The surface that this nanobody covers is made mostly of loops, with some strand and helix at its margins. It belongs to a FLYWCH-type domain-containing protein from Macrosiphum euphorbiae, possibly just one domain of it. All structures and outcomes here are computed, with no affinity measurement behind them.

Target sequence: MEVIKSNKGGNKICWRGYTYIMKHQGRKRLTWRCTKERSLKCRGTMYTDLQIGHPQIGKVHSHIADKHEVNAIKCIYKLKEAAKQTKTNPAEIYAENVKTLDAQSQA

Starting nanobody: QVQLVESGGGLVQAGGSLRLSCAASGSIFSLLTMGWYRQAPGKQRDFLAVIQPDGSTNYADSVKGRFTISRDNAKNTAYLQMNSLKVEDTAVYYCAAENTVDPIDSYWGQGTQVTVSS

Co-folded model of the target and the binder:
Amino acid sequence: MEVIKSNKGGNKICWRGYTYIMKHQGRKRLTWRCTKERSLKCRGTMYTDLQIGHPQIGKVHSHIADKHEVNAIKCIYKLKEAAKQTKTNPAEIYAENVKTLDAQSQA
Amino acid sequence: QVQLVESGGGLVQAGGSLRLSCAASGSIFSLLTMGWYRQAPGKQRDFLAVIQPDGSTNYADSVKGRFTISRDNAKNTAYLQMNSLKVEDTAVYYCAAENTVDPIDSYWGQGTQVTVSS
């Protein structure tokens, strides 16, 4: 499970070939909904504790998981974050993030 | 390891019908979620329909009412019935599968071409 920032600044979870955004904060847990709820009418959910740990499967998704799409989303996020810091040239930023993505894909 | 083989694609006139089949092997078919996607040249791959092991379905708005996904667990096969075909339905159609017990991996077929002529 990996957490990134969405374009709107909120937390997005990348987990098992799906992406999630916050749906509800309960007293002891957070409920997260699939980012494709509106576009695909996906009913998929997951849960975490209040510290965004111990992920648990909620409702089944209404579309097939896509680990390559989710890995691309994470890679694009890391490239954007590295570019904001402007401390490394773009080629080095790309190479570092590609190495990280390859390791995750091989794991 | 799951292998998926699509069939039933081809050339059809607008307003016509086709039935696509997806034969699955290498896993317990009754545990698979089965889906259909398509990709037209220069476009992203689009979700069309999914059918769960319990038979529940979900459809993209663009095909709802025209396309029907079904499954036959005895034949290890999923189907996509496509009615009232339009020229904009022209694409490569992909079968996909995912194990609902272990959704870590999804499996994709090689695709079958569907061409709708006016």

Numbering runs sequentially along each chain and follows no antibody scheme. Target I64 lies against nanobody T33, Y37, A96 and E98, while nanobody Y37, Q52, N58, E98 and S106 hydrogen-bond to the target's backbone. Mutations are always in the nanobody, and each variant is made from and compared with the incumbent, the best design so far.

The first variant is G35L+N58E+D105Y. In CDR1, G35 grazes target I64; in CDR2, N58 hydrogen-bonds to the backbone of target L40 and S62; in CDR3, D105 forms a salt bridge with target K67. The variant is predicted to bind far worse, and no reliable complex emerges. Crowding, loss of an amide donor and loss of a charge pair are all possible causes.

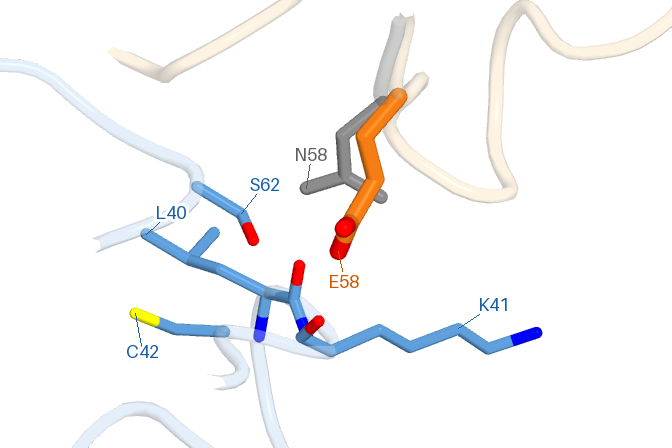
N58E near target L40, K41 and S62, with the old side chain gray, the new one orange and the target's residues blue. Dashes in these pictures mark polar contacts in a single prediction; the description keeps to bonds found in a majority of the models.

T33I+G35L+A97R changes three residues around target I64, which T33 rests against and G35 and CDR3's A97 only brush. This is predicted to be strongly deleterious, leaving the binding mode uncertain. All three replacements add bulk, so they may together overfill the space around the isoleucine.

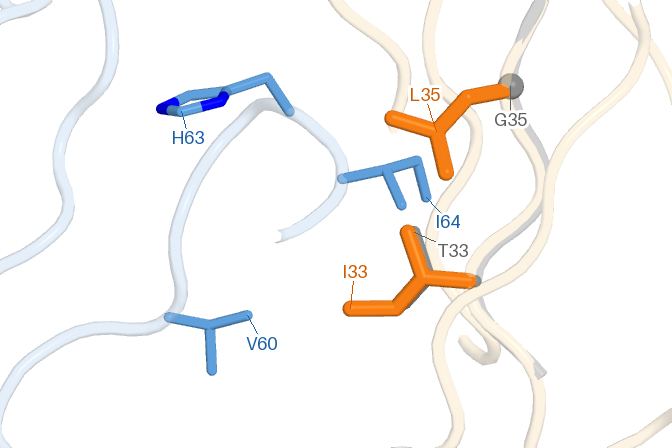
T33I and G35L beside target V60, H63 and I64.

A97I+E98L+P103D lies within CDR3. E98 hydrogen-bonds to target Y18 and the A65 backbone as well as contacting I64; A97 skims target I64, and P103 skims target R16 and A65. The combination is expected to hurt badly, and its placement is unresolved. Leucine cannot make the glutamate's hydrogen bonds, though the other mutations may share the blame.

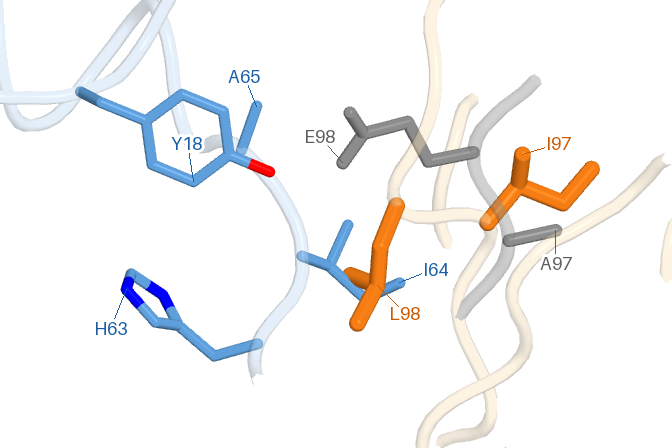
E98L and A97I with target Y18, I64 and A65.

S106W replaces a CDR3 serine that hydrogen-bonds to the backbone of target A65. Predicted binding falls sharply, with no trustworthy pose. This single mutation suggests that a large ring cannot stand in for a small hydroxyl so close to the target's main chain.

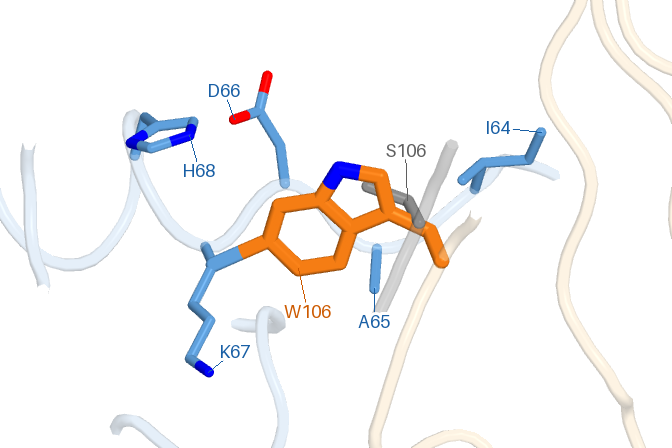
S106W alongside target A65, D66 and K67.

In T33R+E98M+S106T, the outgoing T33 contacts target I64, while E98 and S106 both bond to the target's A65 backbone. The variant is predicted to bind much worse and cannot be placed with confidence. Methionine lacks the carboxylate, threonine adds a branch and arginine brings charge near a nonpolar side chain; their effects cannot be separated.

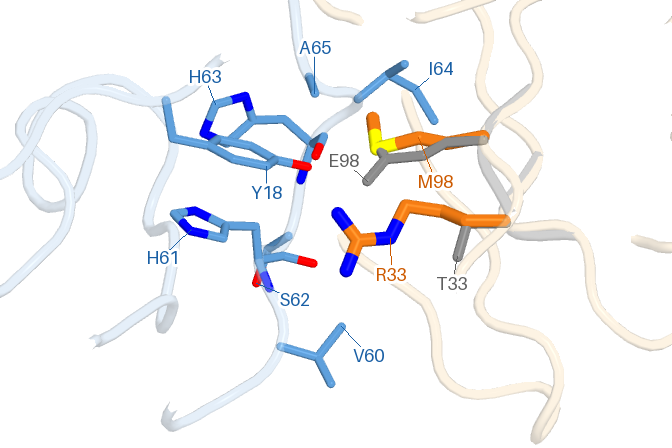
E98M and T33R near target Y18, V60, I64 and A65.

G35D+A96V alters the glycine at the edge of target I64 and the CDR3 alanine that sits against it. A large loss of binding is predicted, without a dependable structure. Either a buried charge or a bulkier neighbour could spoil the isoleucine's fit.

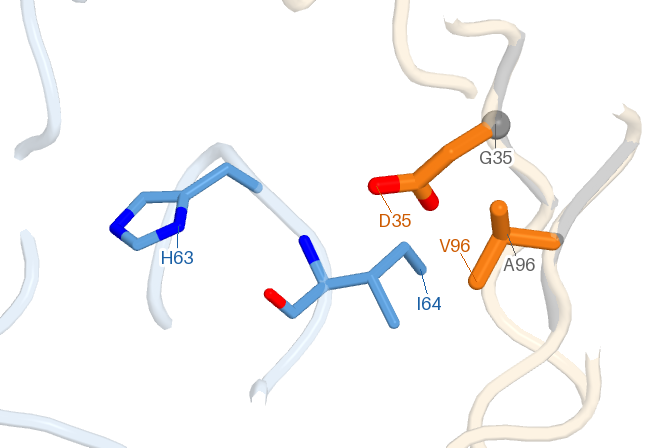
G35D and A96V next to target H63 and I64.

A97M+D105W exchanges an alanine in slight contact with target I64 and the aspartate paired with target K67. It is expected to hurt severely, and no convincing arrangement is found. Tryptophan forfeits the salt bridge, but methionine's extra length could also matter.

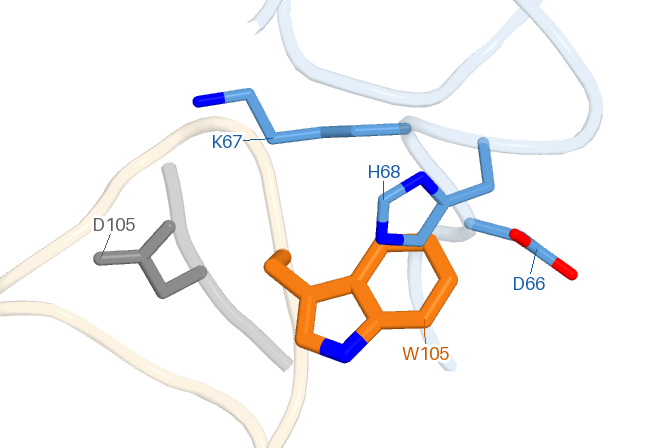
D105W with target D66, K67 and H68.

V50E puts an acid in place of the CDR2 valine that lies against target S62. The mutation is predicted to be highly deleterious, and the pose becomes uncertain. A carboxylate here would probably have to shed water without gaining a good charged partner.

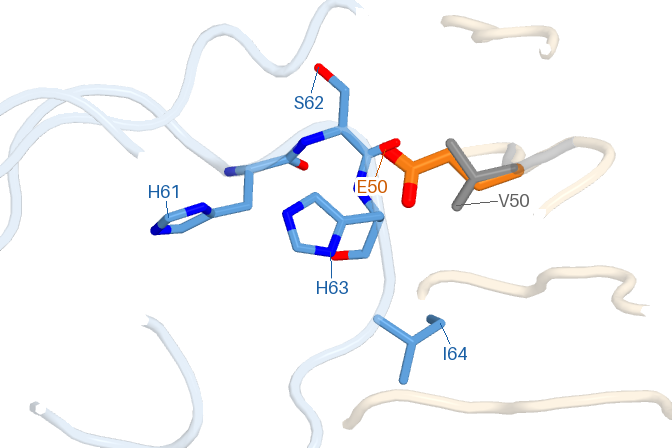
V50E facing target S62, H63 and I64.

T33Y+V50L enlarges the residues touching target I64 and S62, respectively. The pair is predicted to bind far worse, again with no secure placement. Both sites may be short of room, although this variant cannot show which matters more.

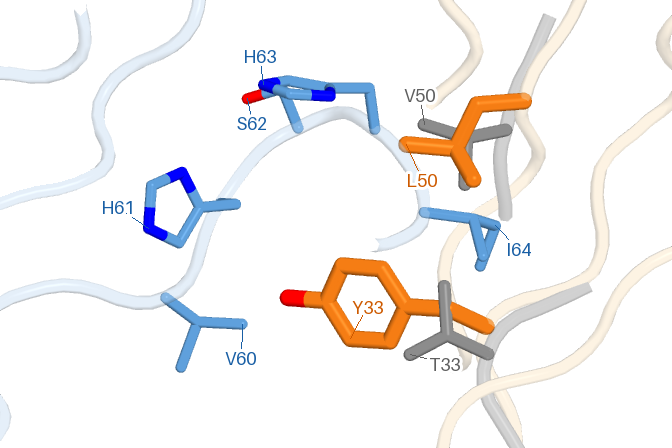
V50L and T33Y near target V60, S62 and I64.

D102R+P103Q changes CDR3 where D102 has no lasting target contact and P103 only brushes target R16 and A65. It is predicted to be beneficial and becomes the incumbent. R102 hydrogen-bonds through its backbone to target R16, and Q103 lies against target Y18 and I57. Nanobody E98 also settles against target Y18, and nanobody T100 against target V60. Removing the proline may let the loop follow the surface more closely, but neither mutation is tested alone.

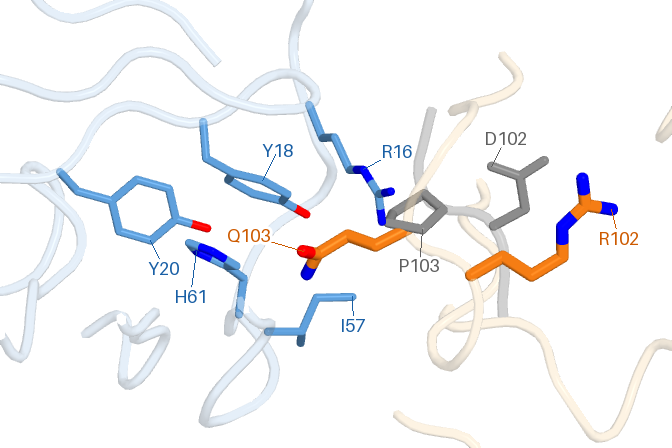
P103Q and D102R with target R16, Y18 and I57.

Q52L+E98D+I104D replaces CDR2's Q52, hydrogen-bonded to the target's H61 backbone; E98, bonded to target Y18 and A65; and I104, whose backbone bonds to target K67. The variant is predicted to bind better, and all three mutations are carried forward. L52 makes a nonpolar contact with target V60, D98 keeps the glutamate's hydrogen bonds, and D104 has no steady partner in this model. The leucine contact may supply the gain, while aspartate preserves bonding that leucine and methionine at 98 could not.

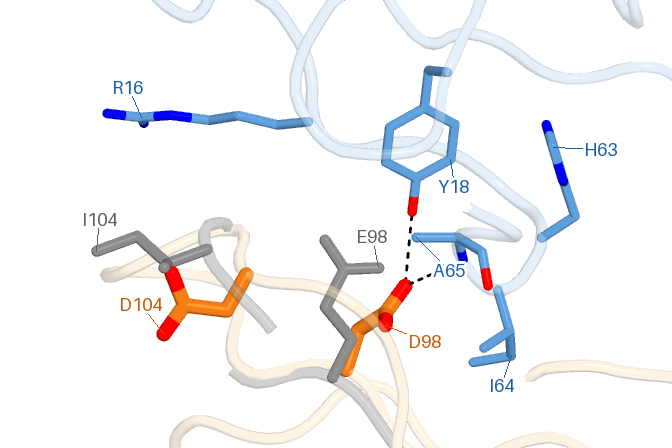
E98D and I104D near target R16, Y18 and A65.

D104N+D105S+S106L removes the unpartnered D104, a D105 that now only grazes target K67, and the serine bonded to the target's A65 backbone. It is expected to hurt greatly, and yields no reliable pose. The result fits the earlier losses with larger residues at 106, though stripping acids from near the target's lysine may contribute.

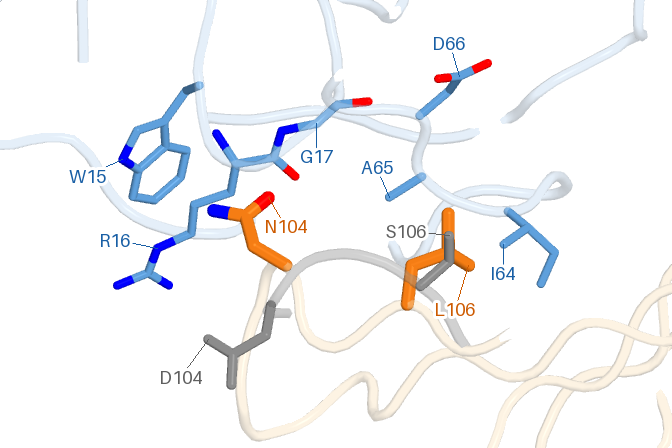
S106L and D104N beside target R16, A65 and D66.

A97G trims an alanine that makes only glancing contact with target I64. The mutation is predicted to be neutral, so the incumbent stays. Glycine keeps the same faint contact, suggesting that the methyl group adds little.

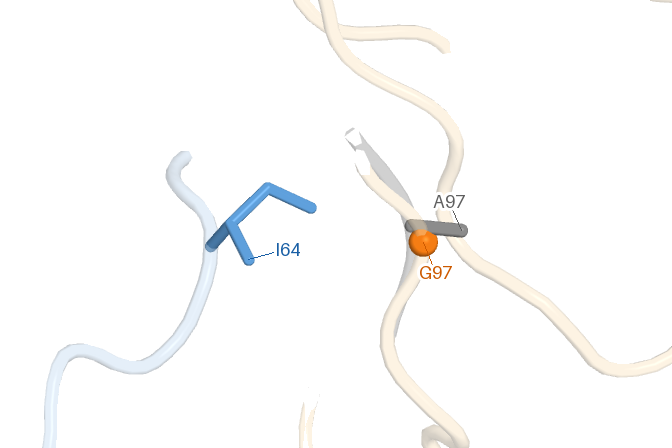
A97G next to target I64.

G35Y places an aromatic ring where glycine just reaches target I64. This variant is predicted to bind worse and is set aside. Y35 contacts target V60 and S62, but the nanobody adopts a different pose. The original arrangement probably lacks room for a side chain here, consistent with the variants carrying leucine or aspartate.

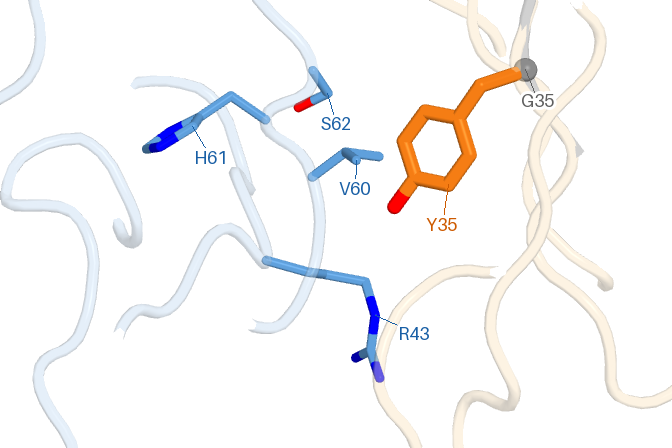
G35Y with target R43, V60, H61 and S62.

V50I adds a methyl group to a valine now touching target S62 and I64. It is predicted to be strongly deleterious. I50 keeps those contacts and reaches target H63, yet nanobody F47 loses target H63, nanobody N58 loses its bond to the target's S62 backbone, and nanobody Q103 leaves target I57. The extra bulk seems to push neighbouring contacts apart, which also fits the variants with glutamate and leucine here.

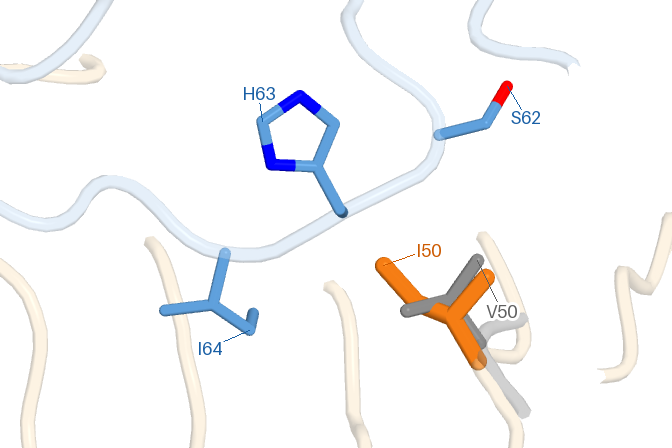
V50I against target S62, H63 and I64.

T33N swaps the threonine resting against target I64 for an unbranched backbone attachment and an amide. It is expected to help and becomes the incumbent. N33 only brushes target V60 and I64. Nanobody Q103 gives up target I57 but gains a hydrogen bond to target Y18 and contact with V60, while nanobody R102 approaches the like charge of target R16. The benefit may be indirect, with a small polar residue letting CDR3 settle where isoleucine, arginine or tyrosine might obstruct it.

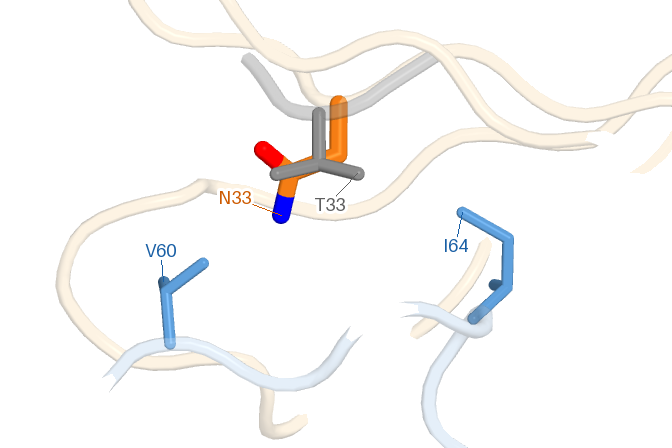
T33N near target V60 and I64.

P53S+V101R changes a CDR2 proline with no persistent target contact and a CDR3 valine that skims target I57. The pair is predicted to bind better and is retained. S53 still has no steady partner and R101 still only skims target I57, so the contacts do not explain the gain.

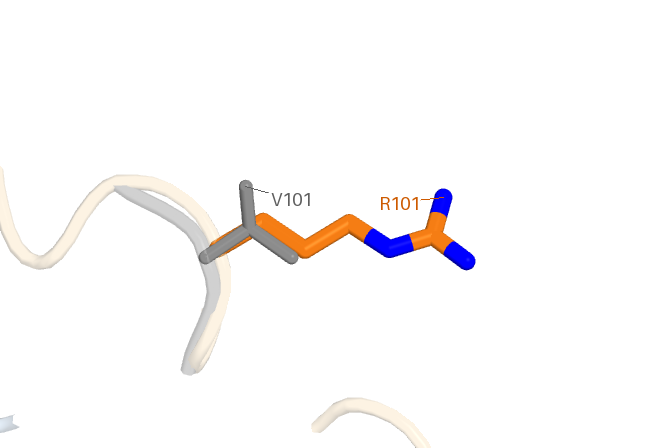
V101R, with no target residue close enough to be drawn.

The best design overall is T33N+Q52L+P53S+E98D+V101R+D102R+P103Q+I104D. It is predicted to bind far better than the starting nanobody, and its interface is modelled with confidence.

Final nanobody: QVQLVESGGGLVQAGGSLRLSCAASGSIFSLLNMGWYRQAPGKQRDFLAVILSDGSTNYADSVKGRFTISRDNAKNTAYLQMNSLKVEDTAVYYCAADNTRRQDDSYWGQGTQVTVSS

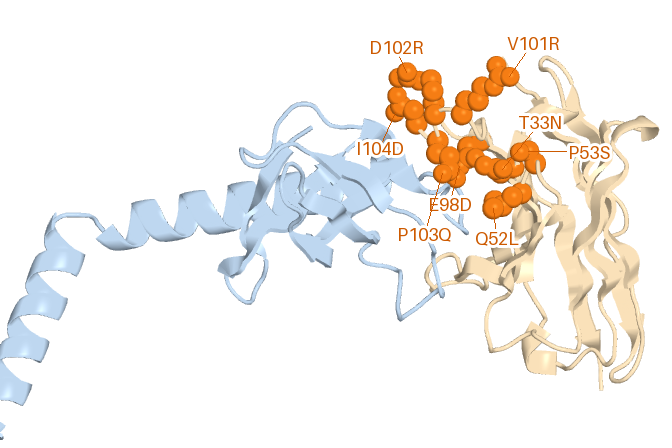
The final complex, with the target pale blue, the nanobody pale orange and side chains that differ from the start as orange spheres.

The predictions favor a close, uncrowded fit around the target's loop from V60 to A65. Target I64 is cradled by nanobody Y37, V50, A96 and D98, target V60 meets nanobody L52, and target L40 and H63 meet nanobody F47. Around these nonpolar contacts, the target's backbone wants hydrogen-bonding partners: nanobody Y37, N58, D98, Q103 and S106, with D98 and Q103 also engaging target Y18. At the rim, acids suit the target's lysines, as nanobody D61 pairs with target K41 and, in the final model, nanobody D104 and D105 pair with target K67.

On the nanobody, the predictions favor glycine at 35, valine at 50, a small polar residue at 33, alanine or glycine at 97, an acid at 98 and serine at 106. The clearest things to avoid are added bulk at 35, 50 and 106 and charge at 50. Nonpolar residues at 98 and loss of the acid at 105 also look unfavorable, although both appear only alongside other mutations.